# Side-chain changes in a minibinder against proteasome assembly chaperone 4

The binder covers a largely hydrophobic stretch of β-strands on proteasome assembly chaperone 4, together with adjoining loops and the target's N-terminal segment. It is a 68-residue minibinder of three helices.

Target sequence: MSSMIEPQLKYHVFSDKIMDTVVNFQVLKLKDSFYVWIGSSNKLGNVTVAMPTKFSSVPSGSVLLGPSDSHCLTIAQRLAKKTGRQVFVSGTVDYNQLMLPLIEKRIGQELQNFPEKFYDPS

Starting binder sequence: SNFSEERIMAMIASLRVIAKKAAKKLSDEQKERILEQYDKVIEELSKEYDFELLKKELDKAFEKYVNQ

In silico complex, binder last:
């Protein structure tokens, strides 16, 4: 019955209907970093990480679980560039090409409206 | 809301598994930063729960939710 992660951890949950599919988002707030799970199933899915680098305008990124062309990696790289932070993205990703921009837009809106749910502002 | 605490726990566990199992894909700096995030989460949770219990439950959640 008791939670093992509340109240010690900060997390944020939201969802949206995107092209007739309900997409769920779970954000785990970390120290100067955050981790977003995206999906419509229960599975953790692909796991990716991105971080900004001084050597490139494109953040460094790695697919840690799943195929090397994972859409989660693209999302992680764009979020890392936007926030200047290390970002993890996971999910059961069968996004079609039309859904990806809409998913990214929805995460961007949440970041704009509730940045404190993703990281501590400096 | 389609919240799952076990999925959050699996996400936390993935930080440790990722840093160890995908070491060839990561620089030493990237590994250190990922493990630092995991260690800080464990430090916070250990204030209320035994470390060995936490590790066991996190690993169990990861096994349940990993898709390979």
């Amino acid at each position: 019955m008791s939670s093992m992660i509340e109240p010690q951890l900060k997390y944020h949950v939201f969802s949206d209907k995107i092209m007739d599919t309900v997409v769920n988002f779970q954000v785990l707030k970390l120290k100067d970093s955050f981790y977003v799970w995206i999906g419509s199933s229960n599975k953790l899915g692909n796991v990716t990480v991105a971080m900004p680098t001084k050597f490139s305008s494109v953040p460094s990124g790695s697919v840690l679980l799943g195929p090397s062309d994972s859409h989660c990696l693209t999302i992680a790289q764009r979020l890392a560039k936007k926030t200047g932070r290390q970002v993890f993205v996971s999910g059961t990703v069968d996004y079609n090409q039309l859904m990806l921009p809409l998913i990214e837009k929805r995460i961007g809106q949440e970041l704009q409206n509730f940045p404190e749910k993703f990281y501590d502002p400096s | 809301s389609n919240f799952s605490e076990e999925r959050i726990m699996a996400m936390i566990a993935s930080l440790r598994v990722i840093a160890k199992k995908a070491a060839k894909k990561l620089s030493d700096e990237q590994k250190e930063r990922i493990l630092e995030q995991y260690d800080k989460v464990i430090e916070e949770l250990s204030k209320e729960y035994d470390f060995e219990l936490l590790k066991k439950e996190l690993d169990k959640a990861f096994e349940k939710y990993v898709n390979q």

All structures and binding effects described here are computational predictions, not measurements. Each design makes one change to the current lead, initially the starting binder, and is compared with it.

## 1. M11Q

M11Q ranks far lower than the starting binder. In helix 1, M11 lies against target Y35 and W37, and the variant cannot be placed reliably. Glutamine has a similar reach, but its polar amide probably suits these aromatic rings poorly.

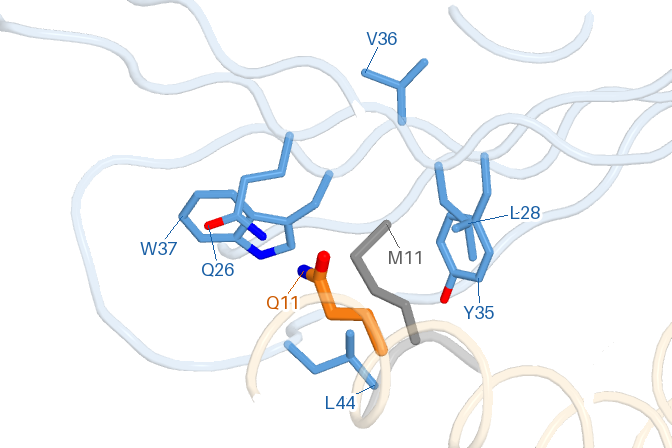
M11Q overlaid on the earlier pose near target Y35 and W37, with the old side chain gray, the new one orange and target residues blue. In every panel, a dashed line is a polar contact in that particular model; the text follows the consensus of the predictions, so the two can differ.

## 2. V41Y

V41Y is far inferior by the score. The helix 2 valine rests against target L9, whereas tyrosine leaves the binding mode uncertain. A phenol ring may be too large for this space.

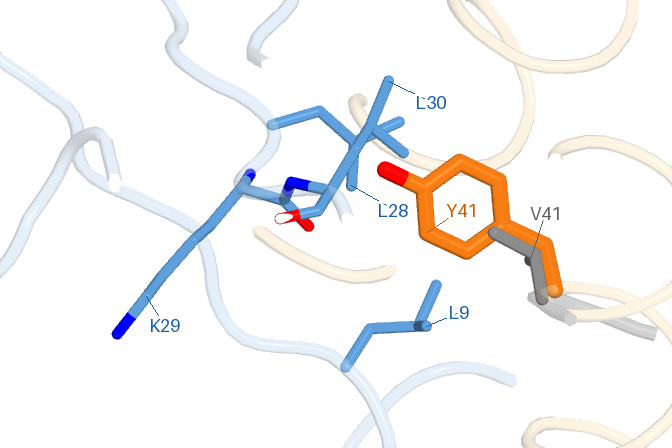
V41Y overlaid on the earlier pose near target L9, L28 and L30.

## 3. L15F

With L15F, the design ranks much lower. L15, in helix 1, meets target Y35 and F88, and no dependable complex emerges with phenylalanine. Since both side chains are hydrophobic, size or shape is the likely difficulty.

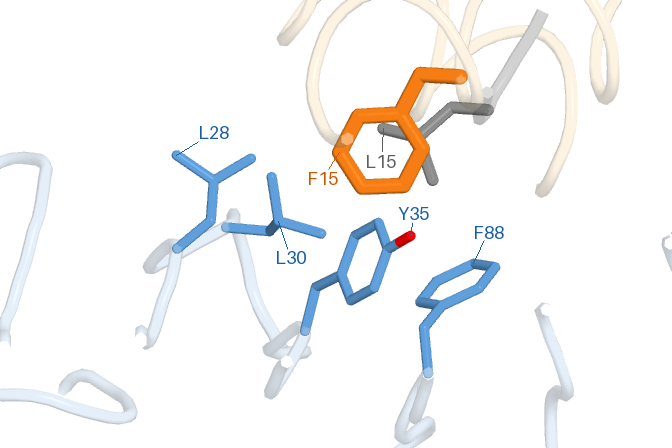
L15F beside target L30, Y35 and F88.

## 4. Q37E

Q37E ranks far below the current lead. From helix 2, Q37 contacts target L30 and K31 and hydrogen-bonds to the K31 backbone. The variant has no reliable placement, perhaps because glutamate cannot donate a hydrogen bond and brings charge close to target L30.

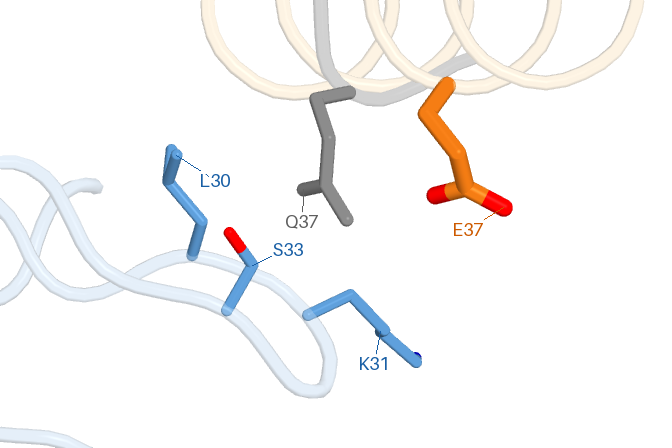
Q37E overlaid on the earlier pose near target L30, K31 and S33.

## 5. L26A

L26A is markedly inferior by the score. L26 touches target L64 from the loop after helix 1, and with alanine the complex becomes uncertain. Shortening the side chain may remove support for both the interface and the turn.

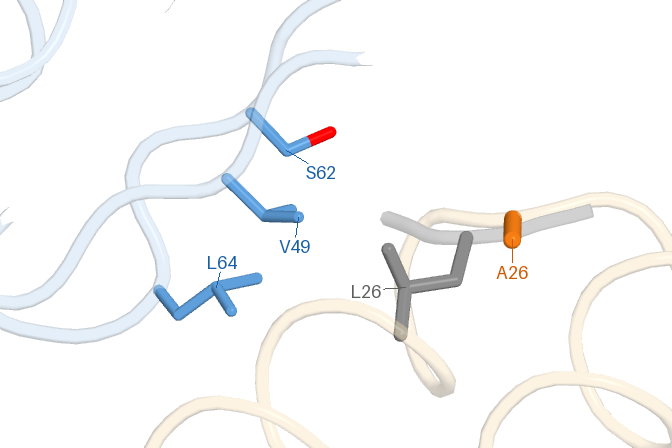
L26A overlaid on the earlier pose near target V49, S62 and L64.

## 6. M11Y

The M11Y design ranks far lower. Methionine's packing against target Y35 and W37 gives way to an unresolved binding mode. Taken with M11Q, this suggests a site that prefers a flexible, nonpolar chain to either an amide or a rigid ring.

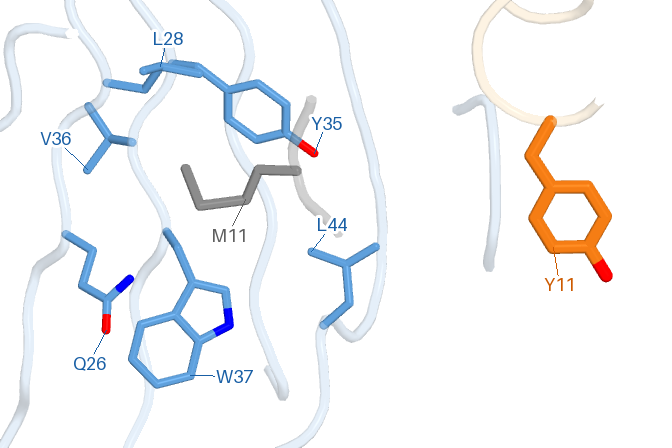
M11Y overlaid on the earlier pose near target Y35 and W37.

## 7. E48K

E48K ranks higher and becomes the current lead. In helix 2, glutamate both touches and hydrogen-bonds to target Q8, while lysine keeps only the packing. Elsewhere, binder S14 and F62 gain contacts with target V47 and L65, respectively, and binder L26 and Q37 lose their packing against target L64 and K31.

These exchanges do not clearly explain the gain. A positive charge may be more compatible with nearby target E6, although no salt bridge is seen.

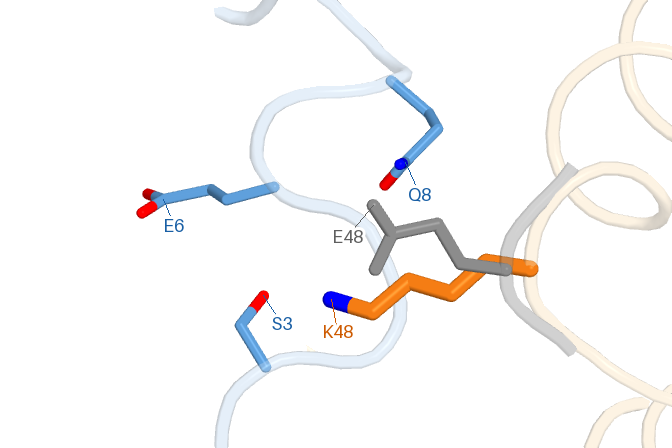
E48K beside target S3, E6 and Q8.

## 8. I8L

I8L ranks far lower than the current lead, which now carries E48K. The helix 1 isoleucine sits against target I5 and Q26, but its isomer yields no trustworthy complex. The fit apparently depends on where the side chain branches.

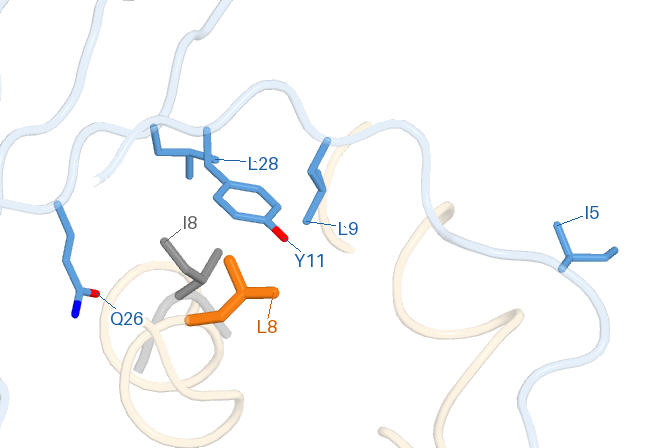
I8L among target I5, Y11, Q26 and L28.

## 9. V66F

V66F is greatly inferior by the score. Near the end of helix 3, V66 only grazes target L44, and the variant's position on the target is uncertain. So slight a contact explains little, though the ring might crowd the interface or the binder itself.

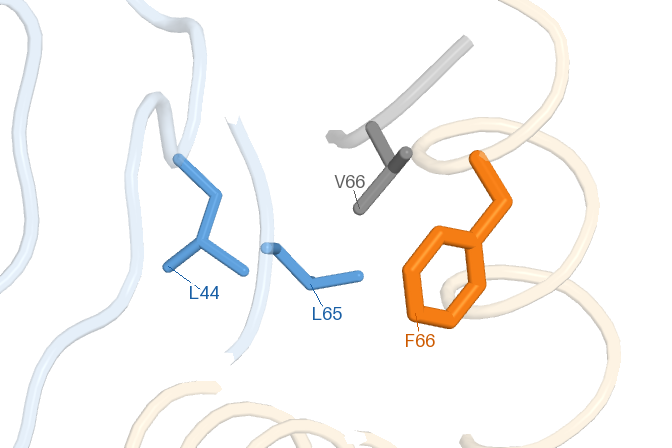
V66F overlaid on the earlier pose near target L44 and L65.

## 10. K24P

Introducing K24P places the design much lower in rank. K24, late in helix 1, makes only marginal contact with target S62. Proline lacks a backbone amide hydrogen and probably distorts the helix, which could explain why no convincing complex is predicted.

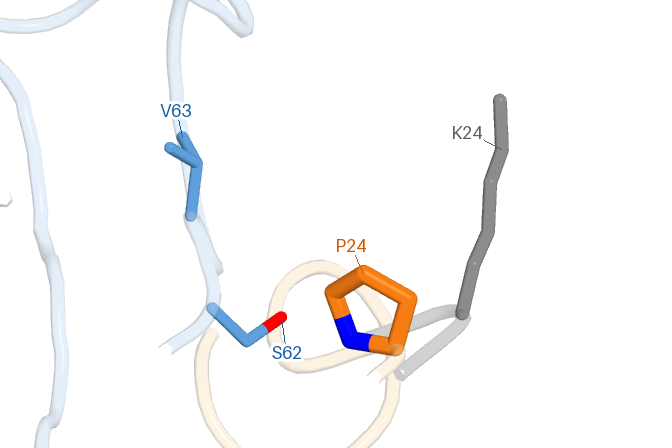
K24P overlaid on the earlier pose near target S62 and V63.

## 11. R7M

R7M is far superior by the score and joins E48K in the current lead. The helix 1 arginine lies against target Q26, W37 and N42, hydrogen-bonding to Q26 and to both the side chain and backbone of N42. Methionine gives up those bonds, keeps the packing against target Q26 and W37, and reaches K43 and L44.

Binder F3 also gains contact with target W37, binder S4 adds a hydrogen bond to target Q26, and binder L15 meets target L30. Binder I12 and S14 lose contact with target L28 and V47, respectively. A plausible reading is that methionine fits the hydrophobic patch at target W37 and L44 without the cost of partly burying a charge.

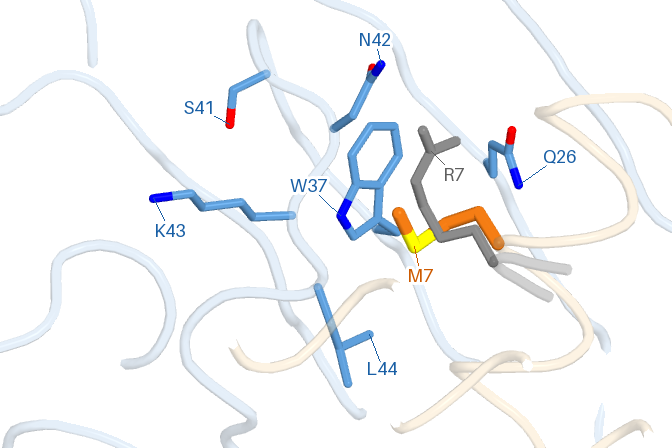
R7M among target Q26, W37, N42, K43 and L44.

## 12. V41A

V41A ranks lower than the R7M/E48K lead. Alanine scarcely reaches target L9, against which valine packs. Binder E5 also loses its hydrogen bond to the target M4 backbone, and binder L15 its contact with target L30. Together with V41Y, this points to a need for moderate bulk.

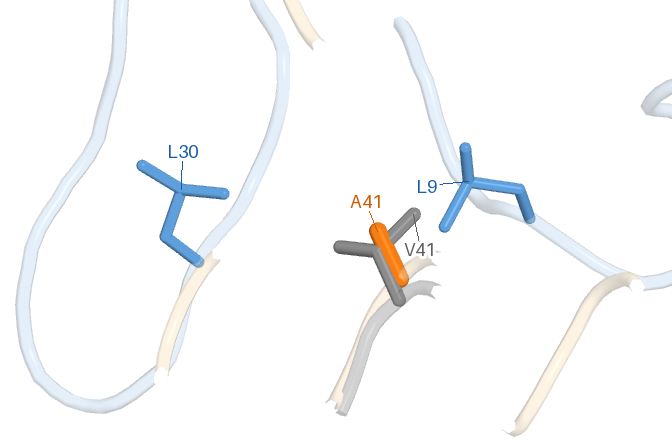
V41A beside target L9 and L30.

## 13. M11Q

M11Q, now made alongside R7M/E48K, again ranks far lower. The current lead's M11 still rests on target Y35 and W37, and glutamine again leaves the complex ill-defined. The apparent preference for a nonpolar chain persists despite the nearby binder M7.

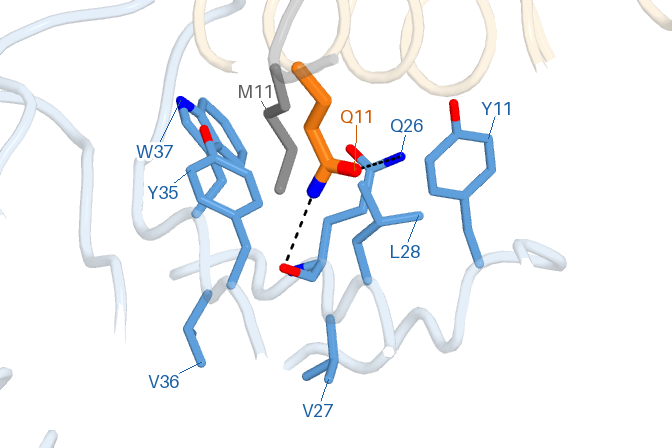
M11Q among target Q26, L28, Y35 and W37.

## 14. L45Y

L45Y is far inferior by the score. The helix 2 leucine contacts target I5, whereas tyrosine contacts target L9 instead. Binder M11 gains target Q26, but binder E5 loses its packing against target S3 and its hydrogen bonds to S3 and the M4 backbone. The larger ring may disturb the target's N-terminal segment.

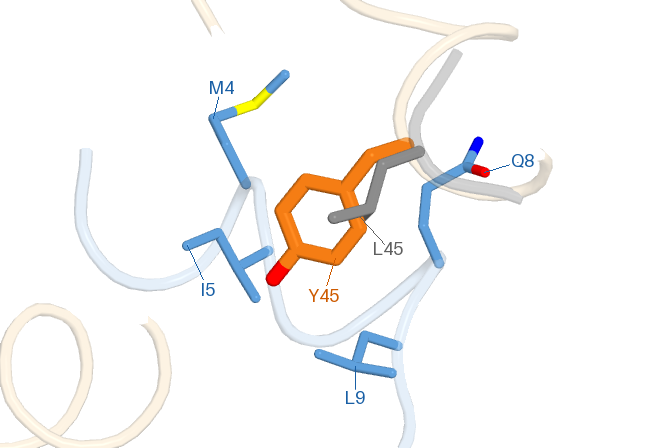
L45Y beside target M4, I5, Q8 and L9.

## 15. Q37I

Q37I ranks about level with the current lead and is not carried forward. Q37 here hydrogen-bonds to target S33 and the K31 backbone. Isoleucine instead lies against target L30 and F88, and binder I12 regains target L28. Nonpolar packing seems to offset the lost bonds, which glutamate presumably could not do in the starting binder.

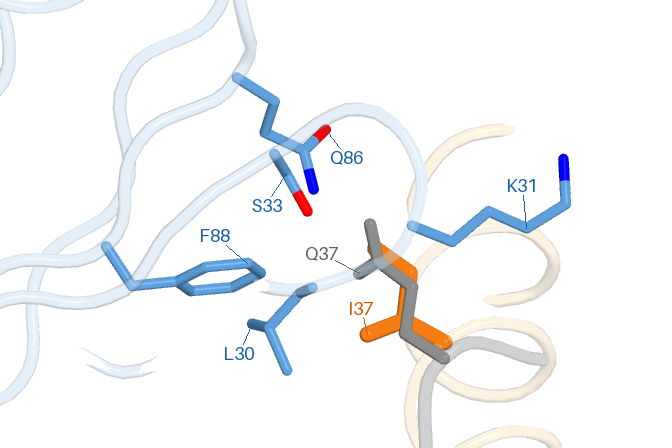
Q37I among target L30, K31, S33 and F88.

## 16. K40N

K40N leaves the rank essentially unchanged and is not retained. Either side chain at this helix 2 position only brushes target K31, which may explain the tolerance. Binder L15 and V17 lose contact with target L30 and L65, respectively, at no evident cost.

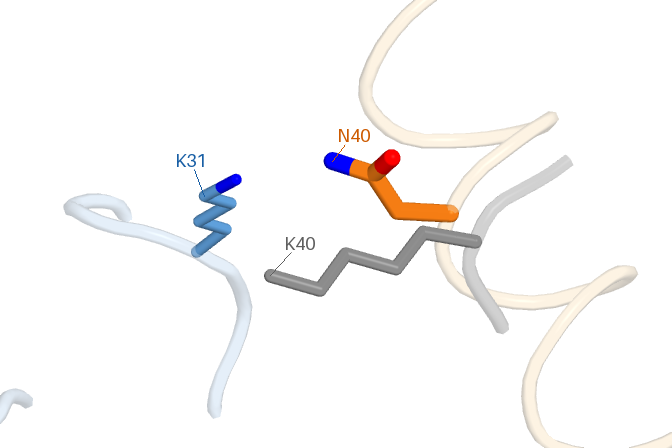
K40N beside target K31.

## 17. L15Y

With L15Y, the design ranks far lower. The leucine now nestles among target L30, Y35 and F88, while the tyrosine variant cannot be positioned with confidence. Phenylalanine fares similarly, so aromatic bulk is a likelier cause than the hydroxyl.

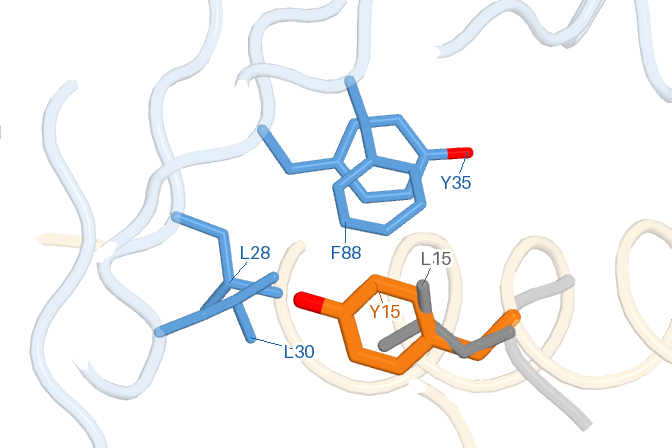
L15Y overlaid on the earlier pose near target L30, Y35 and F88.

## 18. Q30K

Q30K is much inferior by the score. Early in helix 2, glutamine leans on target M51, but lysine finds no stable partner and the binder shifts. Binder E5 loses its bond to the target M4 backbone, and binder M7 and V17 part from target K43 and L65, respectively. A charge may be poorly accommodated beside target M51, with the distant losses following from the shift.

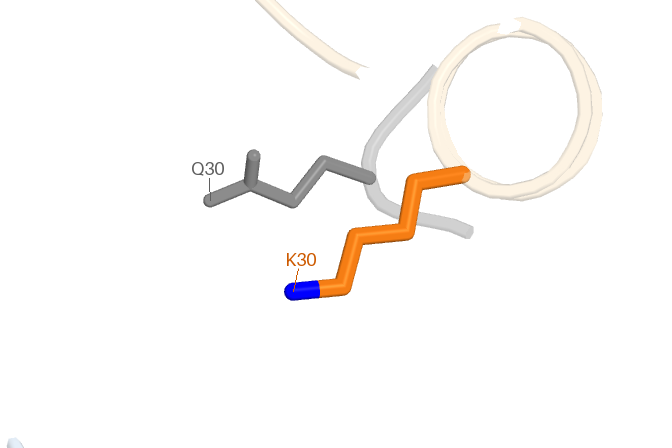
Q30K with the previous binder overlaid on the new pose, and no target residue close enough to be drawn.

## What the target favors

The best design overall is R7M/E48K, which ranks far higher than the starting binder and has a confidently predicted interface.

Final binder sequence: SNFSEEMIMAMIASLRVIAKKAAKKLSDEQKERILEQYDKVIEELSKKYDFELLKKELDKAFEKYVNQ

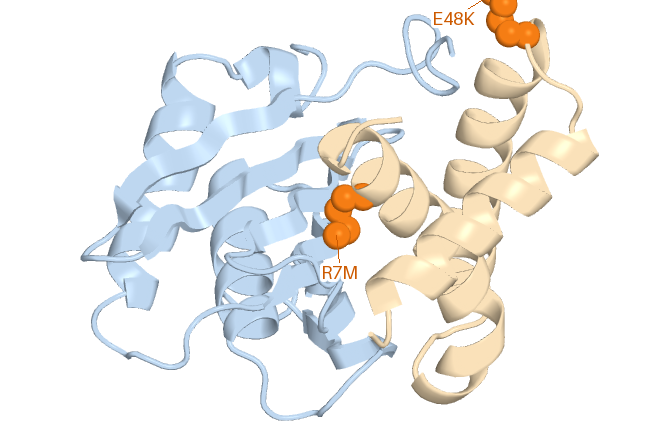
The final complex, with the target pale blue, the binder pale orange and the R7M/E48K side chains as orange spheres.

The predictions favor a closely fitted nonpolar face on binder helix 1. Flexible methionines at positions 7 and 11 meet target W37, β-branched I8 meets target I5 and Q26, and L15 fits among target L30, Y35 and F88. Binder S4, E5 and S14 add flanking hydrogen bonds, although these positions were not varied.

Beyond that helix, the predictions favor medium aliphatic side chains at binder positions 26, 41 and 45, against target L64, L9 and I5, respectively. They prefer glutamine to lysine at binder position 30, and lysine to glutamate at 48. Position 37 accepts either a hydrogen-bonding amide or nonpolar isoleucine, and peripheral position 40 tolerates asparagine.

Predicted binding suffers with aromatic rings at binder positions 11, 15, 41, 45 and 66, and with alanine at 26 or 41. The predictions also disfavor leucine at 8, glutamine at 11, proline at 24 and glutamate at 37. On this surface, matching shape appears to matter more than adding bulk.